Redesigning a minibinder against an Eco29kI family endonuclease

The target is a bacterial restriction endonuclease of the Eco29kI family. Its site for the binder is largely helical, with exposed aliphatic and aromatic side chains alongside several charged ones.

Target sequence: MTKVYDPLDYENLARSVVTALLESASTAFPPTEKFSGSGVYALYYTGTLPFYSHISSSNLDKPIYVGKAVPTGTRKGSRRGDSESSAELYRRLHDHAKSIEQVENLDLVEFQTRYLVVMPVWITLAERFLIGHFRPVWNTVIDGFGNHPPGSGRRDMRRPRWDIVHPGRSWAMKLQAAETAKEIVRLIDTQT

The starting binder has 64 residues and two helices: MTKKEKLLKILEEVIEEYGEERDEARYMKAHAGEDEREKYQEIGEELFEHALTLAKLYVRVKAR

A model of the two together, with the target as the first chain:
């Protein structure tokens, strides 16, 4: 049966997003110069934790995390906030840096990032394609990195796996852990 | 699952996610102070337009 090329099939759409991201220059994490835009990003780990040895690389070819930053809405009549209201990627990356700074076994110098400004309608789809392609360990095995603190009524929330392996975020340390760090780290070895 | 089915599933999930976020924006608008109501209105309108755009793509993918 002859294969029919369809530019809109899953693999071609995913390849388009992956290619666009990888052609973006990597930068220090978090980026030091503010920039505008919403879209998707990848974090790359270059440190020495043994359970990340399969993904730690100076080639920056296997992200540890993929995420998105969506627009926060328009401010009609606001001239002062145009650049700030559209700096969602920059702000999201800095929020992640604050999370990493709080934990004992990670250091910001061990990370780099790539990001891609994306038209808003495509951001979530682009993120899904990147996660499906790269299967980053912080998205698939050790989840919870991108979580925000729960509201006061979420007492039954369990501590995210990320915060069990990387303890330090004060809001997460108040939550009960359902697993041990050793159990979770073993999953990295078997699922990667 | 086929390539077509995989794409359709992802589109359905993203369309649903936009719908849930739109419902949240409507809730936030109803409970926001006056200075934030317009922001949540615009967020909800954009999410609806995104969902509509993806729904049109879904129909095109399904029909092929």
């Amino acid at each position: 049966m002859t294969k029919v090329y369809d530019p809109l099939d899953y693999e071609n759409l995913a390849r388009s997003v992956v290619t666009a991201l990888l052609e973006s220059a990597s930068t220090a994490f978090p980026p030091t110069e503010k920039f505008s835009g919403s879209g998707v990003y990848a974090l790359y780990y270059t440190g020495t934790l043994p359970f990340y040895s399969h993904i730690s690389s100076s080639n920056l070819d296997k992200p540890i995390y993929v995420g998105k930053a969506v627009p926060t809405g328009t401010r009609k009549g606001s001239r002062r906030g145009d650049s700030e209201s559209s700096a969602e990627l920059y702000r999201r990356l800095h929020d992640h840096a604050k999370s990493i700074e709080q934990v004992e076994n990670l250091d910001l110098v061990e990370f780099q990032t790539r990001y891609l400004v994306v038209m808003p309608v495509w951001i979530t789809l682009a993120e899904r394609f990147l996660i499906g392609h790269f299967r980053p360990v912080w998205n698939t095995v050790i989840d919870g990195f991108g979580n925000h603190p729960p509201g006061s009524g979420r007492r039954d929330m369990r501590r995210p796996r990320w915060d069990i392996v990387h303890p330090g975020r004060s809001w997460a340390m108040k939550l009960q852990a359902a697993e041990t760090a050793k159990e979770i780290v073993r999953l990295i070895d078997t699922q990667t | 699952m086929t390539k077509k089915e995989k794409l359709l599933k992802i589109l359905e999930e993203v369309i649903e996610e936009y719908g849930e976020e739109r419902d949240e924006a409507r809730y936030m608008k109803a409970h926001a102070g006056e200075d934030e109501r317009e922001k949540y209105q615009e967020i909800g309108e954009e999410l609806f337009e995104h969902a509509l755009t993806l729904a049109k793509l879904y129909v095109r993918v399904k029909a092929r």

All structures and outcomes here come from computed models of the complex, and none is measured.

On the binder's first helix, Leu7 lies against target Leu13 and Phe129, while Glu13 and Glu17 form salt bridges with target Arg128. On the second, His50, Thr53, Leu54 and Leu57 cover a hydrophobic patch formed by target Pro120, Val121 and Trp122. The terminal Arg64 pairs with target Asp6. Each design modifies the best so far, called the incumbent, and residues belong to the binder unless marked as the target's.

Design 1 examines glutamate in place of Ile43 and phenylalanine in place of His50. Predicted binding is essentially unaffected. Position 43 loses its contact with target Thr72 and Gly73, while Phe50 covers target Pro120 and Val121 as histidine does. A loss and a gain may cancel, or both changes may be neutral. The starting binder remains the incumbent.

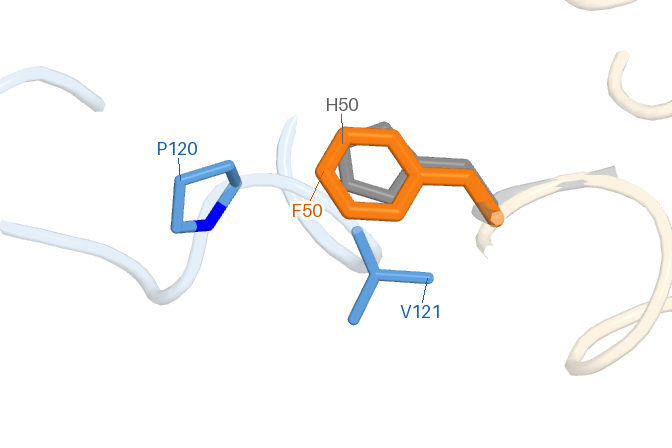
Phenylalanine in place of His50 beside target Pro120 and Val121, with the old side chain gray, the new one orange and target residues blue. Dashes in these pictures mark polar contacts in a single prediction; the text follows the consensus of the predictions, so the two can differ.

With isoleucine in place of Thr53 and glutamine in place of Arg64, binding should weaken in design 2. Ile53 reaches target Trp122 as well as Val121, but neutral glutamine gives up the salt bridge to target Asp6, and Val14 loses touch with target Arg128. These losses plausibly outweigh the added packing.

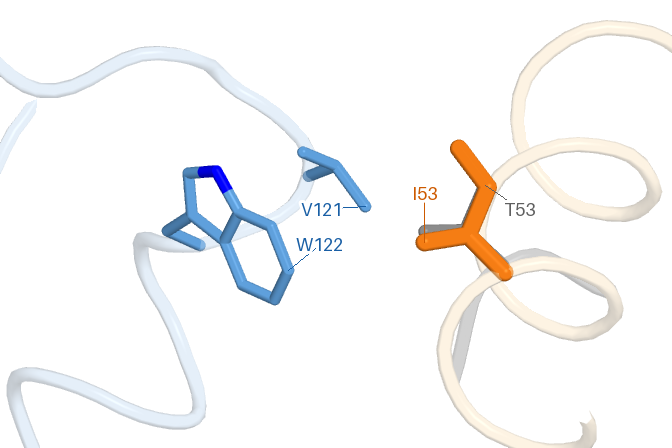
Isoleucine in place of Thr53, with target Val121 and Trp122.

Design 3 carries glutamate in place of both Val14 and His50, and leucine in place of Tyr18; predicted affinity falls far below the incumbent's. The binder can no longer be placed reliably. Leucine cannot make the hydrogen bond from Tyr18 to the backbone of target Val121, and the glutamates probably pay a price for bringing charge into packed positions.

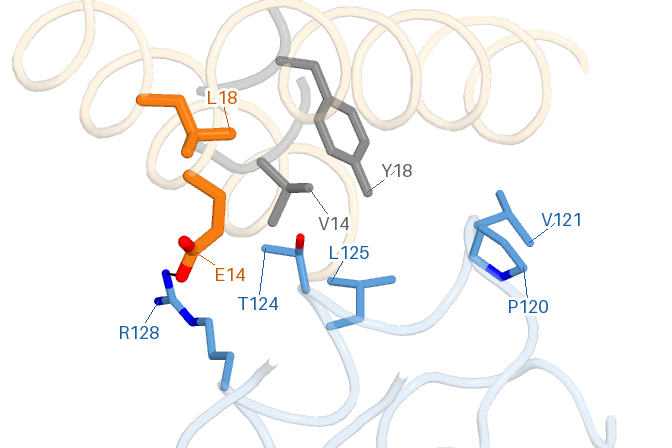
Glutamate in place of Val14 and leucine in place of Tyr18, with target Val121, Thr124 and Arg128.

In design 4, isoleucine in place of Leu11, alanine in place of Lys39 and phenylalanine in place of His50 seem to enhance modelled affinity. Ile11 draws back from target Leu125, Ala39 only grazes target Thr74, and Leu7 gains contact with target Tyr10. Phenylalanine may suit the nonpolar target Pro120 and Val121 better than histidine does, though design 1 shows that it does not guarantee a gain. All three changes pass into the new incumbent.

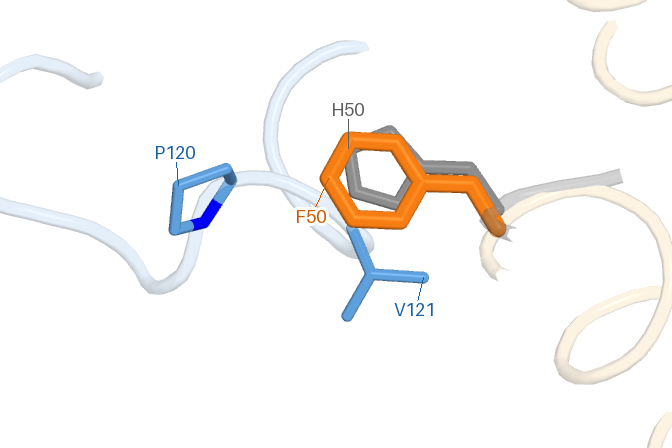
Phenylalanine in place of His50, with target Pro120 and Val121.

Histidine in place of Ala39 with tyrosine in place of Arg64, design 5, is predicted to be strongly unfavorable for binding. His39 merely brushes target Thr72. Tyr64 still rests on target Asp6 and Leu8 but forms no salt bridge, and Leu57 parts from target Leu8. Bulk at the terminus is apparently no substitute for charge.

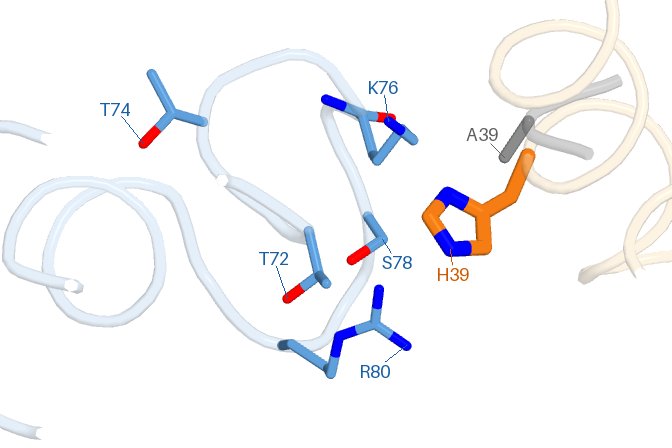
Histidine in place of Ala39, with target Thr72, Thr74 and Lys76.

Design 6 tests phenylalanine in place of Leu7 and isoleucine in place of both Glu36 and Ala39. Computed binding is greatly diminished. Phe7 keeps leucine's partners, target Tyr10, Leu13 and Phe129, but neighboring Lys6 loses target Tyr10, so the larger ring may disturb the fit. Ile39 reaches target Gly77, while position 36 has no lasting contact before or after.

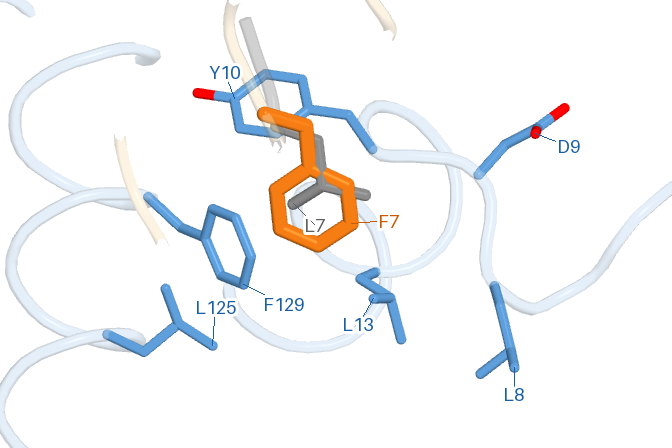
Phenylalanine in place of Leu7, with target Tyr10, Leu13 and Phe129.

When design 7 puts leucine in place of Phe50 and glutamate in place of Arg64, binding should weaken sharply. The model finds no dependable arrangement for the complex. Glutamate would be expected to repel target Asp6, and leucine may cover target Pro120 and Val121 less well than a flat ring.

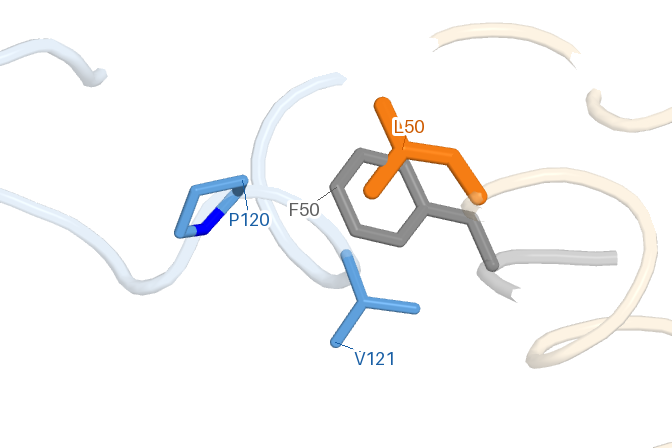
Leucine in place of Phe50, with target Pro120 and Val121.

Design 8 has glutamate in place of Lys6 and leucine in place of Arg26; predicted affinity rises above the incumbent's. Glu6 lies against target Tyr10 as lysine does, and position 26 makes no consistent contact in either form. Nearby, Lys3 trades a salt bridge with target Glu11 for contact with target Tyr10. These shifts do not clearly explain the gain. Both changes are carried forward.

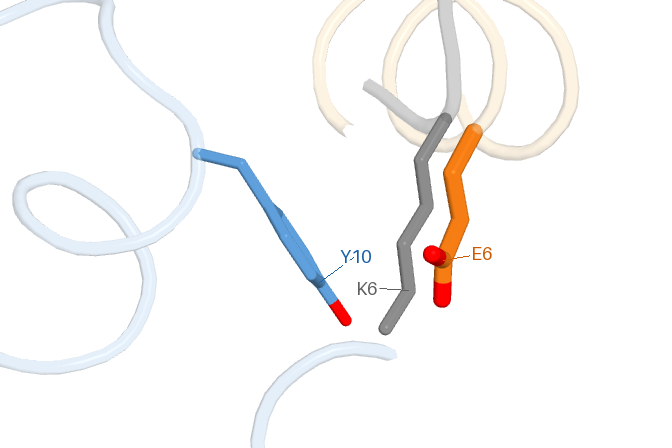
Glutamate in place of Lys6, with target Tyr10.

In design 9, alanine in place of Leu7 and valine in place of Ile43 seem to diminish modelled affinity severely. Ala7 retains target Tyr10 but cannot reach target Leu13 or Phe129, probably leaving a hydrophobic gap. Leu57 also loses target Leu8. New contacts, from Val43 to target Thr74 and Arg60 to target Leu8, do not compensate.

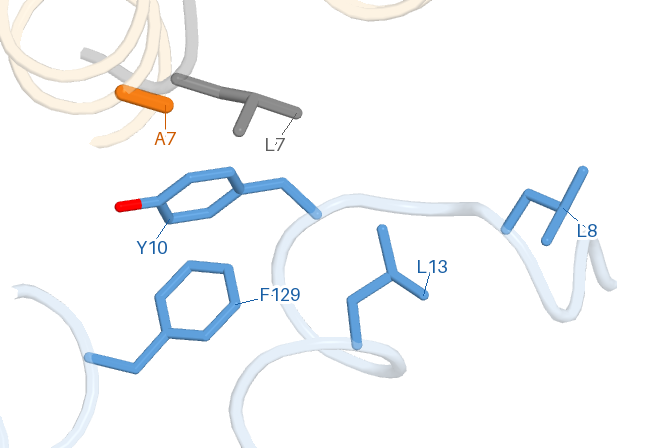
Alanine in place of Leu7, with target Tyr10, Leu13 and Phe129.

Design 10, with threonine in place of Lys3, phenylalanine in place of Leu7 and isoleucine in place of Glu36, is predicted to be highly unfavorable for binding. Phe7 again keeps its three partners while contacts around it loosen: Thr3 scarcely reaches target Tyr10, Ile10 leaves that ring, and Leu57 leaves target Leu8. Crowding at position 7 would fit both this result and design 6, although the two also share Ile36.

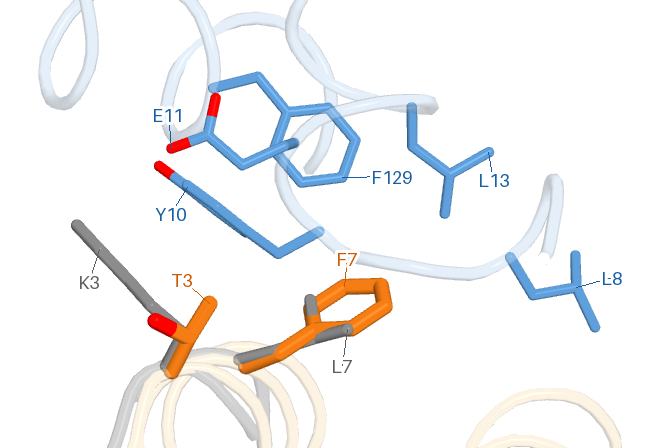
Phenylalanine in place of Leu7 and threonine in place of Lys3, with target Tyr10, Glu11, Leu13 and Phe129.

Design 11 examines lysine in place of both Glu6 and Ala39, and histidine in place of Phe50. Predicted binding is diminished. These are all starting residues, and their contacts change little, although Lys3 turns from target Tyr10 to restore its salt bridge with target Glu11. The result supports the incumbent's three residues as a group without singling one out.

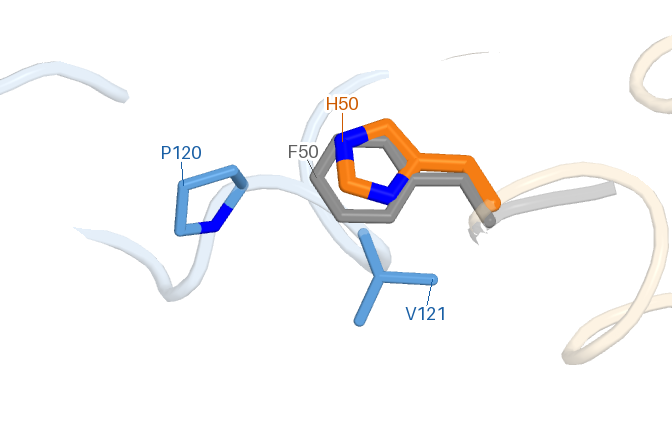
Histidine in place of Phe50, with target Pro120 and Val121.

When design 12 introduces alanine in place of Glu6, phenylalanine in place of Leu54 and leucine in place of Val61, binding should weaken greatly. Phe54 extends from target Trp122 to Val121 and Leu125, and Leu61 settles on target Leu8. However, positions 3 and 6 lose target Tyr10, Leu57 loses target Leu8, and Arg64 packs less closely against target Asp6. The larger side chains may gain contacts at their neighbors' expense.

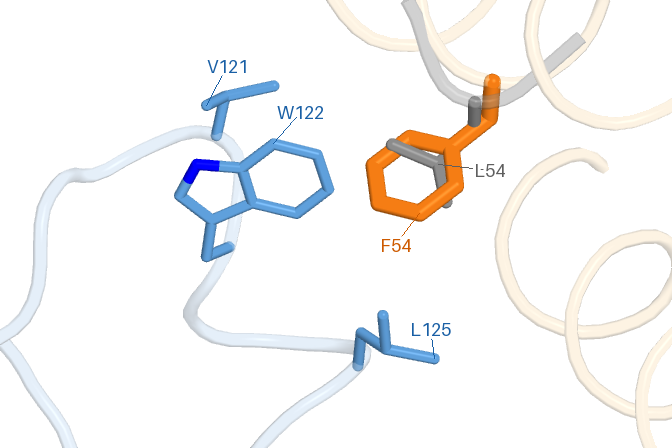
Phenylalanine in place of Leu54, with target Val121, Trp122 and Leu125.

Design 13 carries glutamate in place of both Val14 and Phe50, and glutamine in place of Arg64; computed affinity drops far below the incumbent's. No trustworthy binding geometry emerges. In the incumbent, Val14 meets target Thr124 and Leu125, and Phe50 covers the hydrophobic patch. Carboxylates there would probably shed water with little in return.

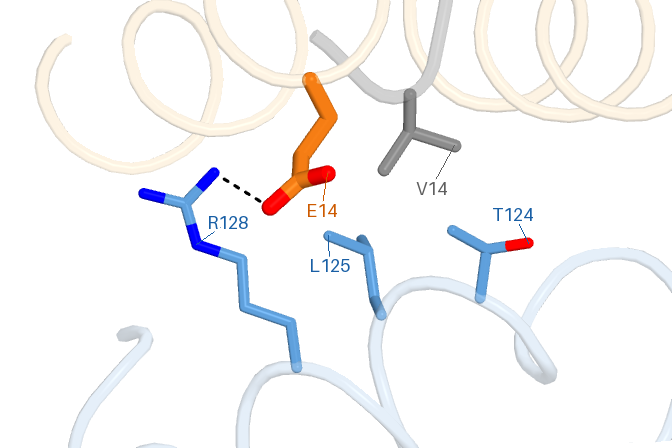
Glutamate in place of Val14, with target Thr124, Leu125 and Arg128.

In design 14, glutamate in place of Ile43, tyrosine in place of Leu47 and leucine in place of Arg60 seem to enhance modelled affinity. Where Ile43 only skims target Thr72 and Gly73, Glu43 rests against target Thr74. Tyr47 adds a light touch on target Val70, and position 60 stays at the fringe of target Leu8. A closer fit along this edge may help, but Glu43 also appears in the neutral design 1, so the credit stays with the set. This design becomes the incumbent.

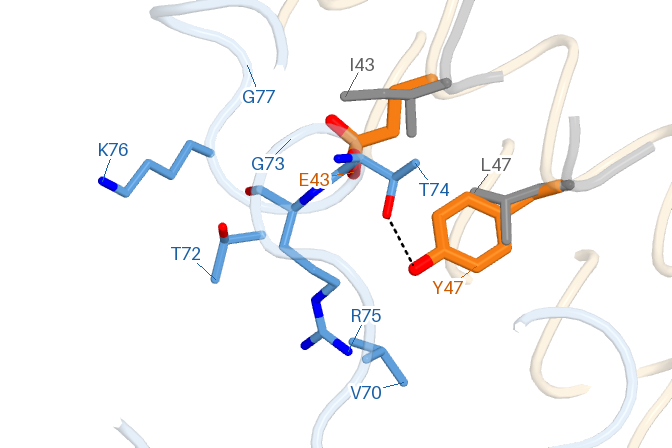
Glutamate in place of Ile43 and tyrosine in place of Leu47, with target Val70, Thr72, Gly73 and Thr74.

Design 15, with glutamine in place of both Val14 and Arg64 and glutamate in place of Phe50, is predicted to be very unfavorable for binding. The binder's placement is again uncertain. An uncharged polar residue facing target Thr124 and Leu125 thus does not rescue a design that also has Glu50 and lacks the terminal salt bridge.

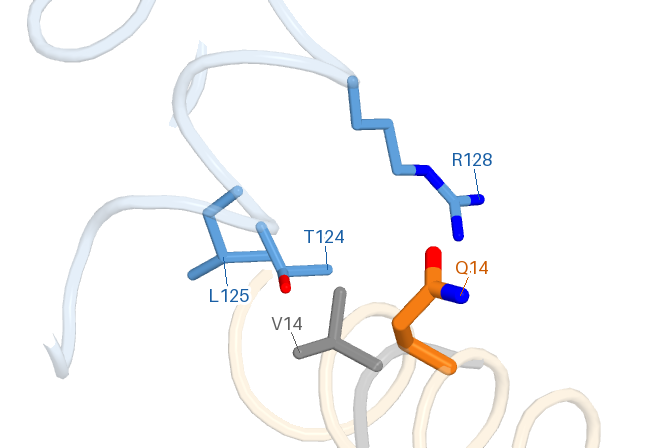
Glutamine in place of Val14, with target Thr124, Leu125 and Arg128.

The best overall is design 14, which has a confidently modelled interface and is predicted to bind far better than the start. It accumulates Glu6, Ile11, Leu26, Ala39, Glu43, Tyr47, Phe50 and Leu60.

Final sequence: MTKKEELLKIIEEVIEEYGEERDEALYMKAHAGEDEREAYQEEGEEYFEFALTLAKLYVLVKAR

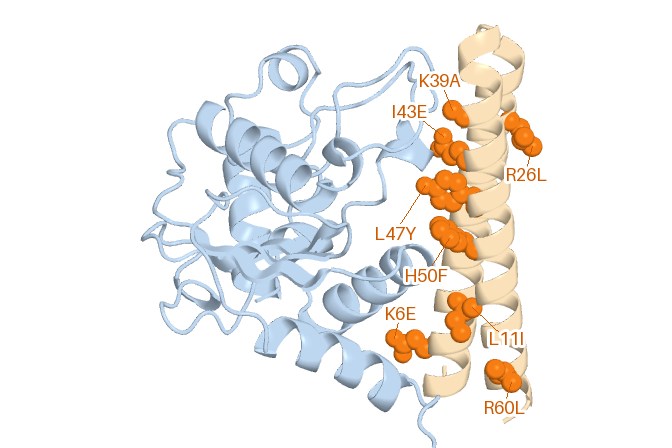
The final complex, with the target pale blue, the binder pale orange and side chains that differ from the start as orange spheres.

On the first helix, the predictions favor moderately sized hydrophobic side chains: leucine at 7 against target Tyr10, Leu13 and Phe129, isoleucine at 10, and valine at 14 against target Thr124 and Leu125. They also favor phenylalanine at 50 over target Pro120 and Val121, with Tyr18 supplying a hydrogen bond to the target's backbone. Complementary charges surround this core. Glu13 and Glu17 meet target Arg128, Glu17 also meets target Lys68, Glu38 and Glu42 meet target Arg80, and Arg64 meets target Asp6.

The predictions disfavor designs that shrink or enlarge Leu7, put a polar residue at 14 or an acid at 50, add bulk at 54 and 61, or replace Arg64. Because every design combines changes, each of these preferences is an inference from the group in which it appears.